Mutating a Minibinder Against a DUF4878 Domain-Containing Protein

A phenylalanine on a short helical stretch near the C-terminus marked the binding site on the target, a DUF4878 domain-containing protein from Dinghuibacter. Beside it lay a second helix bearing arginine, tyrosine and glutamine side chains, with polar loops on the flanks. The binder was a helical minibinder of 93 residues. Every structure here was a computed model of the two proteins together, and every binding outcome was a prediction drawn from such models.

Target sequence: MRKYTYLLLALVAGLWSACHAPYAKPSDPTEAGRDFINATLKADYAIADGYILQDTLNQSTYRRYKQQYTSLPDAEKDSYAKASLVIYSVDKPSDSTAVIDFSNTYKNERSRVFLVRKGGEWWVDFAKMFTDTTSAK

Starting binder sequence: DDDDDEEEEEEQERDQFQFPFNFFKYELKSIQKAFKNGDELSLEDLLQLRDLLFRFIQRLKSSPSASSEIIQEAEEVYQELTKLIEKVAKKQQ

In the starting model, the target's Phe130 was surrounded by Phe19, Pro20, Phe23 and Phe24 from binder helix 1 and by Leu52 and Phe56 from binder helix 2. Nearby, the binder's Glu27 formed a salt bridge with the target's Arg64. Each round introduced one or more mutations into the working design, meaning the best binder found up to that point.

1. What P20H produced was essentially unaltered predicted binding. Pro20, in binder helix 1, had rested against the target's Phe130. Histidine kept that contact, packed against neighboring Met129 and hydrogen-bonded to its backbone, something a proline side chain cannot do. The binder's Gln16 also reached the target's Ser111, but binder Phe19 lost its packing on target Tyr65, as did binder Glu27 on target Gln68. Gains and losses may have canceled, and the starting sequence remained the working design.

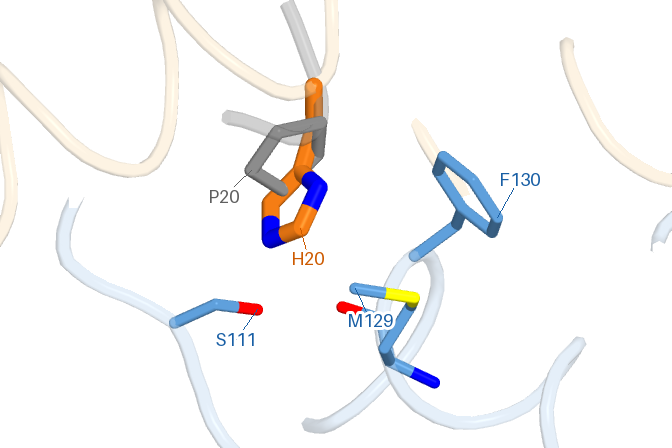
P20H near the target's Ser111, Met129 and Phe130, with the old side chain in gray, the new one in orange and target residues in blue. The close-ups each come from a single predicted structure, whose polar contacts are dashed; the text follows the consensus of the predictions, so the two can differ.

2. The L52Y substitution greatly reduced predicted affinity for the target. Leu52, in binder helix 2, had packed against the target's Thr61 and Phe130. With tyrosine there, no dependable model of the complex emerged, so the cause could only be inferred. A rigid ring tipped with a hydroxyl probably fitted poorly in a space that suited a smaller, nonpolar side chain. Leucine was retained.

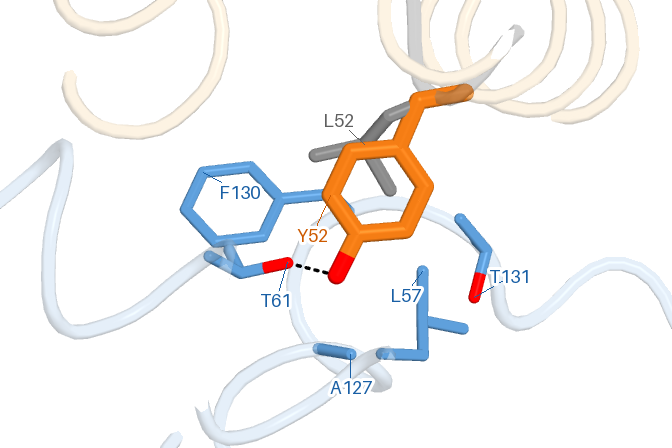
L52Y among the target's Leu57, Thr61, Ala127, Phe130 and Thr131.

3. Predicted binding by the L46R variant trailed far behind that of the working design. Leu46, in binder helix 2, had only grazed the target's Arg64, and the variant could not be placed reliably on the target. A new positive charge near that arginine may have been repelled, or the leucine may have been supporting the binder's own fold. The mutation was discarded.

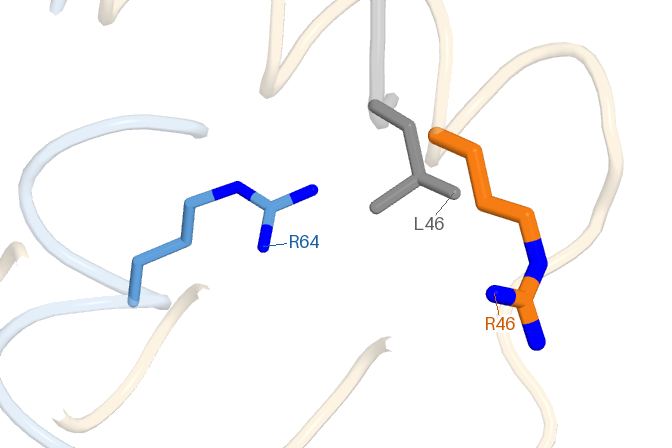
L46R beside the target's Arg64, with the variant superimposed on the earlier design's pose.

4. What F19A/L46Y/L52Q/R59K produced was much weaker predicted binding. In binder helix 1, Phe19 had covered the target's Tyr65, Met129 and Phe130. In helix 2, Leu46 had lain at the edge of target Arg64, Leu52 had packed on target Thr61 and Phe130, and Arg59 had hydrogen-bonded to the backbone of target Met129 and Asp132. Alanine removed a ring, tyrosine added bulk, glutamine brought polarity to a nonpolar contact, and lysine offered fewer hydrogen-bond donors than arginine. The binding arrangement became uncertain, and no single mutation could be blamed. None was kept.

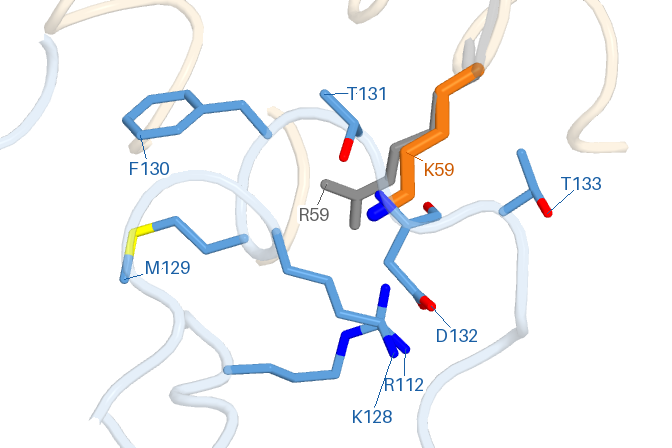
R59K near the target's Arg112 and the stretch from Lys128 to Thr133, with the variant overlaid on the earlier design's pose.

5. The F23I substitution sharply lowered computed affinity for the target. From binder helix 1, Phe23 had spanned the site, packing against the target's Arg64, Tyr65, Gln68 and Phe130 and making a backbone hydrogen bond with Gln68. The isoleucine variant gave no trustworthy complex. Hydrophobicity alone was evidently insufficient, and the reach and flat face of the phenyl ring were probably needed to bridge the target's helices. Phenylalanine stayed.

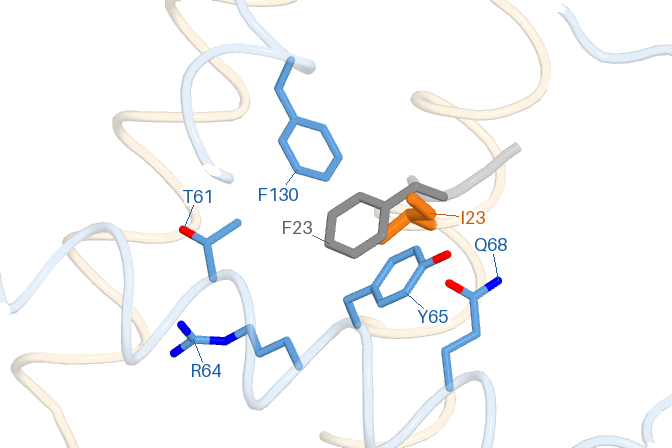
F23I amid the target's Thr61, Arg64, Tyr65, Gln68 and Phe130.

6. Modeled binding by the Y26I variant surpassed that of the working design. Tyr26, in binder helix 1, had packed against the target's Gln68, and isoleucine did the same, so the contacts did not explain the gain. A compact aliphatic side chain may simply have sat more comfortably against the glutamine than a long aromatic one. Y26I was carried forward.

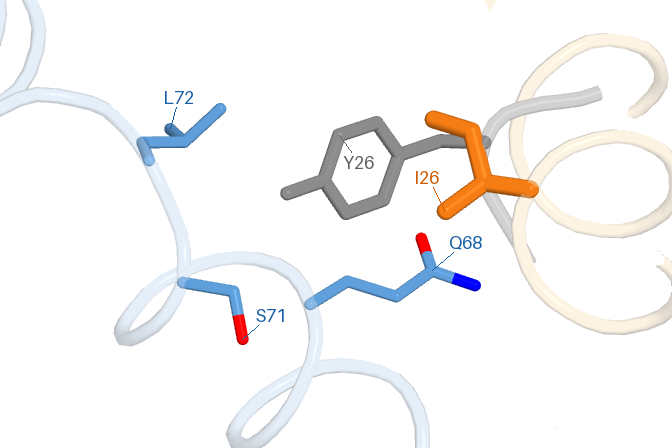
Y26I beside the target's Gln68, Ser71 and Leu72.

7. What L49Y produced was far weaker computed binding. Leu49, in binder helix 2, had packed against the target's Arg64. Tyrosine preserved that contact, and the binder's Asp45 picked up a backbone hydrogen bond with the same arginine. Nothing in these contacts accounted for the decline, although the larger ring may have crowded its surroundings. An added hydrogen bond was thus no guarantee of a better design, and the mutation was dropped.

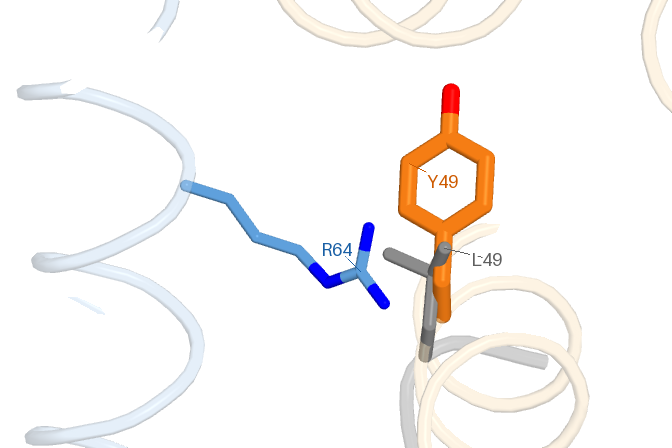
L49Y next to the target's Arg64.

8. The L41Q substitution enhanced predicted affinity for the target. Position 41 lay in a binder loop, where neither leucine nor glutamine made a lasting contact with the target. Any benefit was therefore likely to be indirect, perhaps because a polar side chain better suited the loop's shape or its exposure to water. L41Q joined Y26I in the working design.

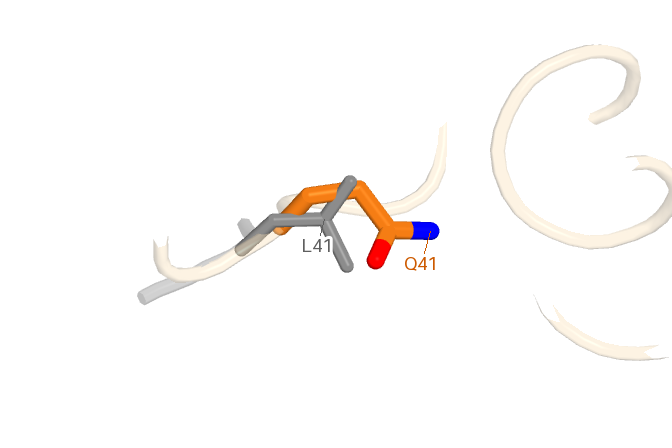
L41Q, with no target residue close enough to be drawn.

9. Predicted binding by the P20H variant, now built on Y26I/L41Q, fell far short of that of the working design. The binder's Pro20 had still been packed against the target's Phe130, but this time histidine left the complex without a reliable arrangement. The same mutation had been neutral in round 1. Its effect apparently depended on the rest of the sequence, though the contacts did not reveal how. Proline was left in place.

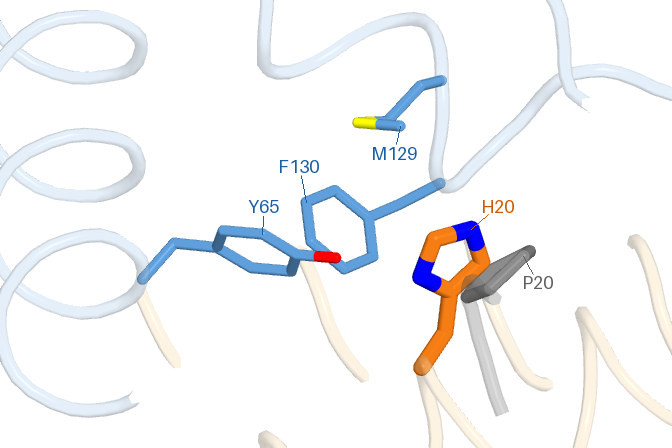
P20H near the target's Tyr65, Met129 and Phe130.

10. What F24M produced was a steep fall in predicted binding strength. Phe24, in binder helix 1, had packed against the target's Phe130. Methionine still touched that ring, but the binder's Phe19 no longer did. A flexible chain may have been a poor replacement for a rigid aromatic face, loosening the cluster around the target's phenylalanine. The working design kept Phe24.

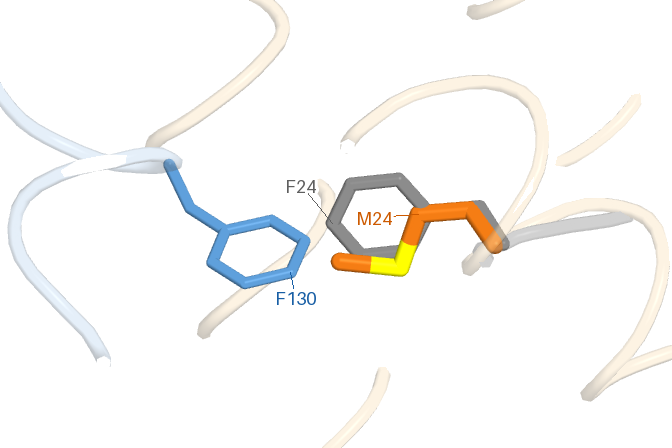
F24M against the target's Phe130.

11. The I26A/D45Q/Q48R/R59W substitutions greatly reduced expected affinity for the target. Ile26, in binder helix 1, had packed on the target's Gln68. In binder helix 2, Asp45 had formed a salt bridge with target Arg63, Gln48 a hydrogen bond with target Ser60, and Arg59 hydrogen bonds with the backbone of target Met129 and Asp132. The mutations trimmed the packing group, neutralized the acid, added a positive charge near an arginine-bearing helix and put a bulky ring in place of a versatile hydrogen-bond donor. No convincing complex was obtained, and the individual effects could not be separated. The whole set was rejected.

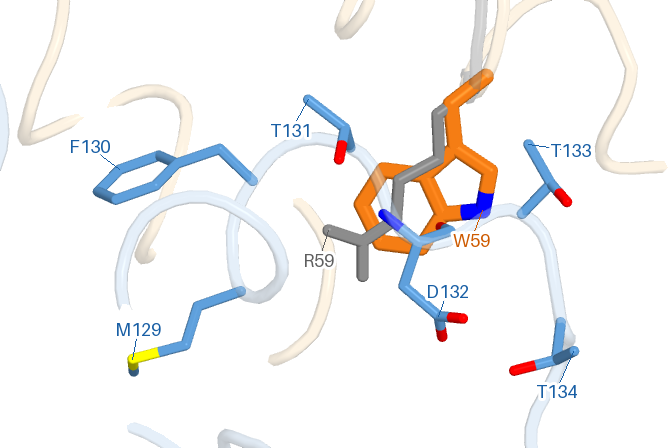
R59W along the target's Met129 to Thr134, with the variant placed on the earlier design's pose.

12. Predicted binding by the Q12I/F19R/P20H/S62A variant far surpassed that of the working design. In binder helix 1, Gln12 had merely brushed the target's Arg110, whereas isoleucine packed against it. Phe19 had lain on target Tyr65, Met129 and Phe130, but arginine turned to a target loop, packing on Glu109 and hydrogen-bonding to the Arg110 backbone. His20 kept proline's contact with target Phe130 and added Met129. In binder helix 2, Ala62 only skimmed target Thr133, as serine had. Elsewhere, binder Gln16 packed on target Arg110 and bonded to its backbone, binder Leu52 gained target Ala127, and binder Gln48 lost its hydrogen bond to target Ser60. The interface had spread onto a polar loop, where a long, positive hydrogen-bond donor plausibly suited the acidic neighbor and the available backbone. No mutation could be credited alone, particularly as P20H had never helped by itself. All four were carried forward.

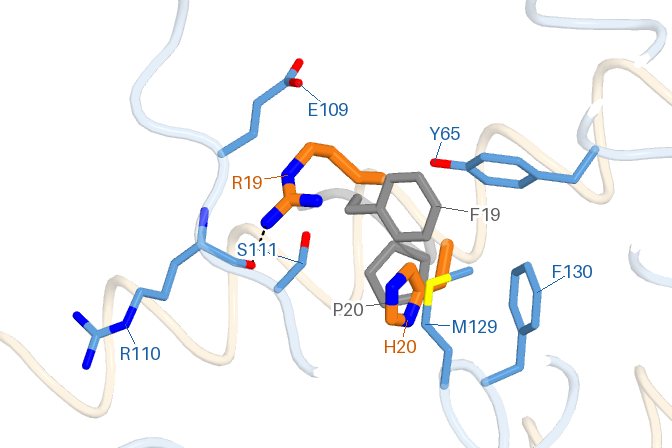
F19R and P20H with the target's Tyr65, Glu109, Arg110, Ser111, Met129 and Phe130.

13. What K83E produced was little or no change in predicted binding. Position 83 lay in binder helix 3, and neither lysine nor glutamate engaged the target consistently. The charge reversal was presumably too remote from the interface to matter. With no clear advantage, it was not adopted.

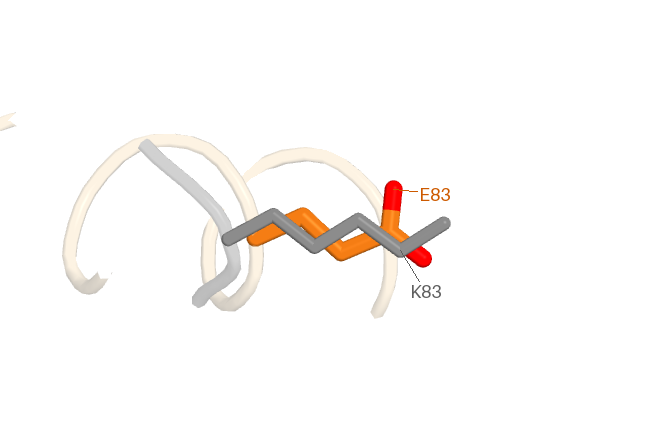
K83E, with no target residue near enough to be shown.

14. The R19K/E27K/I31L/F56N substitutions severely reduced modeled affinity for the target. In binder helix 1, Arg19 had engaged the target's Glu109 and Arg110, Glu27 had formed a salt bridge with target Arg64 and a hydrogen bond with target Gln68, and Ile31 had lightly touched Arg64. Phe56, in binder helix 2, had by then only skirted target Phe130 and Thr131. The variant's position on the target was unresolved. Turning Glu27's attraction to Arg64 into repulsion was a plausible cause, but losing the guanidinium at 19, reshaping 31 or making 56 polar could also have contributed. None was retained.

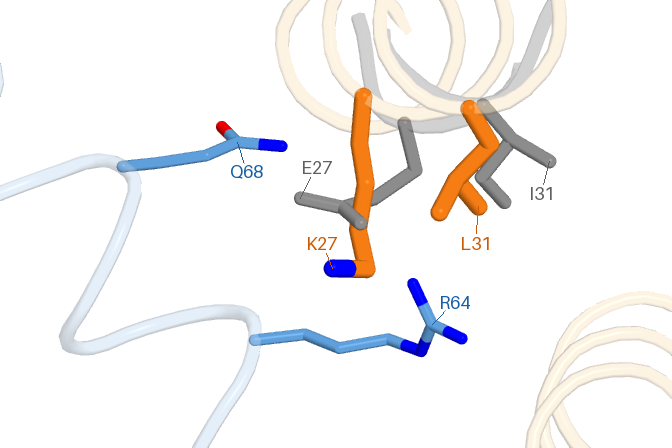
E27K and I31L near the target's Arg64 and Gln68, with the variant superimposed on the earlier design's pose.

15. Computed binding by the L52F variant lagged far behind that of the working design. The binder's Leu52 had been nestled among the target's Leu57, Thr61, Ala127 and Phe130, and phenylalanine yielded no dependable complex. Because this ring lacked a hydroxyl, tyrosine's polarity was unlikely to be the whole explanation in round 2. Both results suggested a pocket too tight for an aromatic side chain. Leucine again stayed.

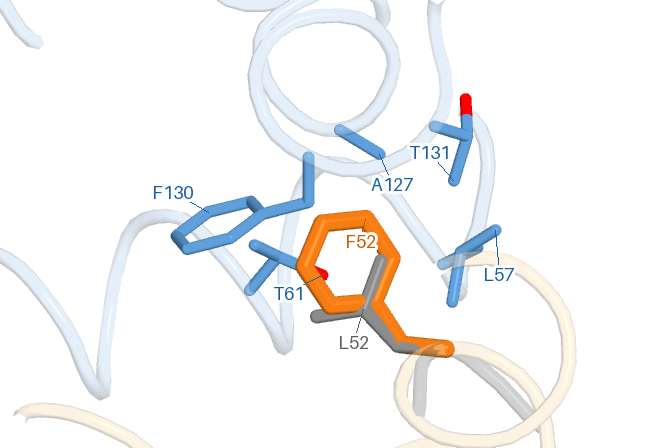
L52F among the target's Leu57, Thr61, Ala127, Phe130 and Thr131, with the variant overlaid on the earlier design's pose.

16. What F23Y produced was much weaker predicted binding. The binder's Phe23 had still been enclosed by the target's Arg64, Tyr65, Gln68 and Phe130. Tyrosine added only a hydroxyl, yet the variant could not be positioned with confidence. That group may have lacked room or a hydrogen-bonding partner. Together with round 5, this pointed to a space closely matched to phenylalanine, and the mutation was discarded.

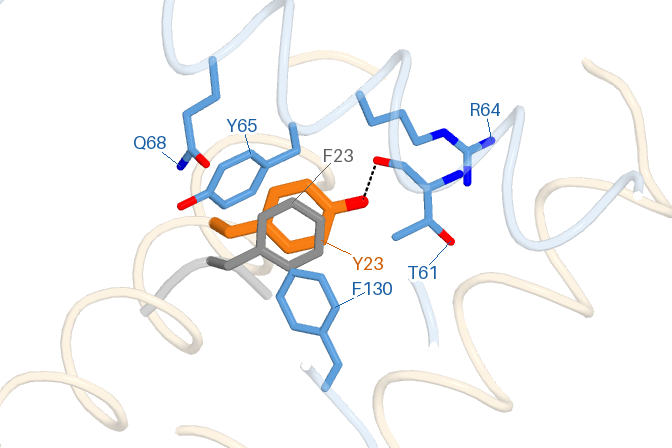
F23Y amid the target's Thr61, Arg64, Tyr65, Gln68 and Phe130.

The best design overall was the one reached in round 12, carrying Q12I/F19R/P20H/Y26I/L41Q/S62A. It was predicted to bind far better than the starting design, and its interface was modeled with confidence.

Final binder sequence: DDDDDEEEEEEIERDQFQRHFNFFKIELKSIQKAFKNGDEQSLEDLLQLRDLLFRFIQRLKASPSASSEIIQEAEEVYQELTKLIEKVAKKQQ

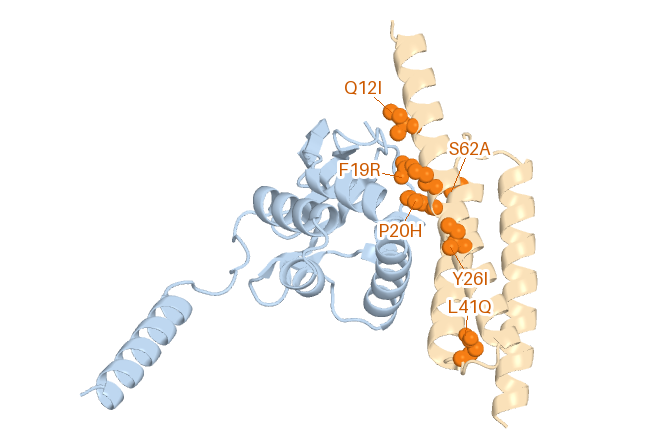
The whole final complex, with the target in pale blue, the binder in pale orange and the side chains that differ from the start as orange spheres.

The predictions favored a closely fitted nonpolar center around the target's Phe130, supplied by phenylalanine at binder positions 23 and 24 and leucine at 52. Along the target's helix from Arg63 to Gln68, they favored isoleucine over tyrosine at binder position 26 and leucine at 46 and 49. Binder Glu27 and Asp45 paired with target Arg64 and Arg63, and binder Arg59 bonded to the target backbone around Met129 to Asp132, although these three were only ever changed alongside other residues. The largest predicted gain came with binder Ile12, Arg19, His20 and Ala62 as a set, when helix 1 took hold of the target's Glu109–Arg110 loop. Away from the interface, glutamine was preferred at binder loop position 41. The models argued against aromatic rings at binder positions 49 and 52, isoleucine or tyrosine at 23, methionine at 24, histidine at 20 introduced on its own and, more tentatively, positive charges facing the target's Arg64.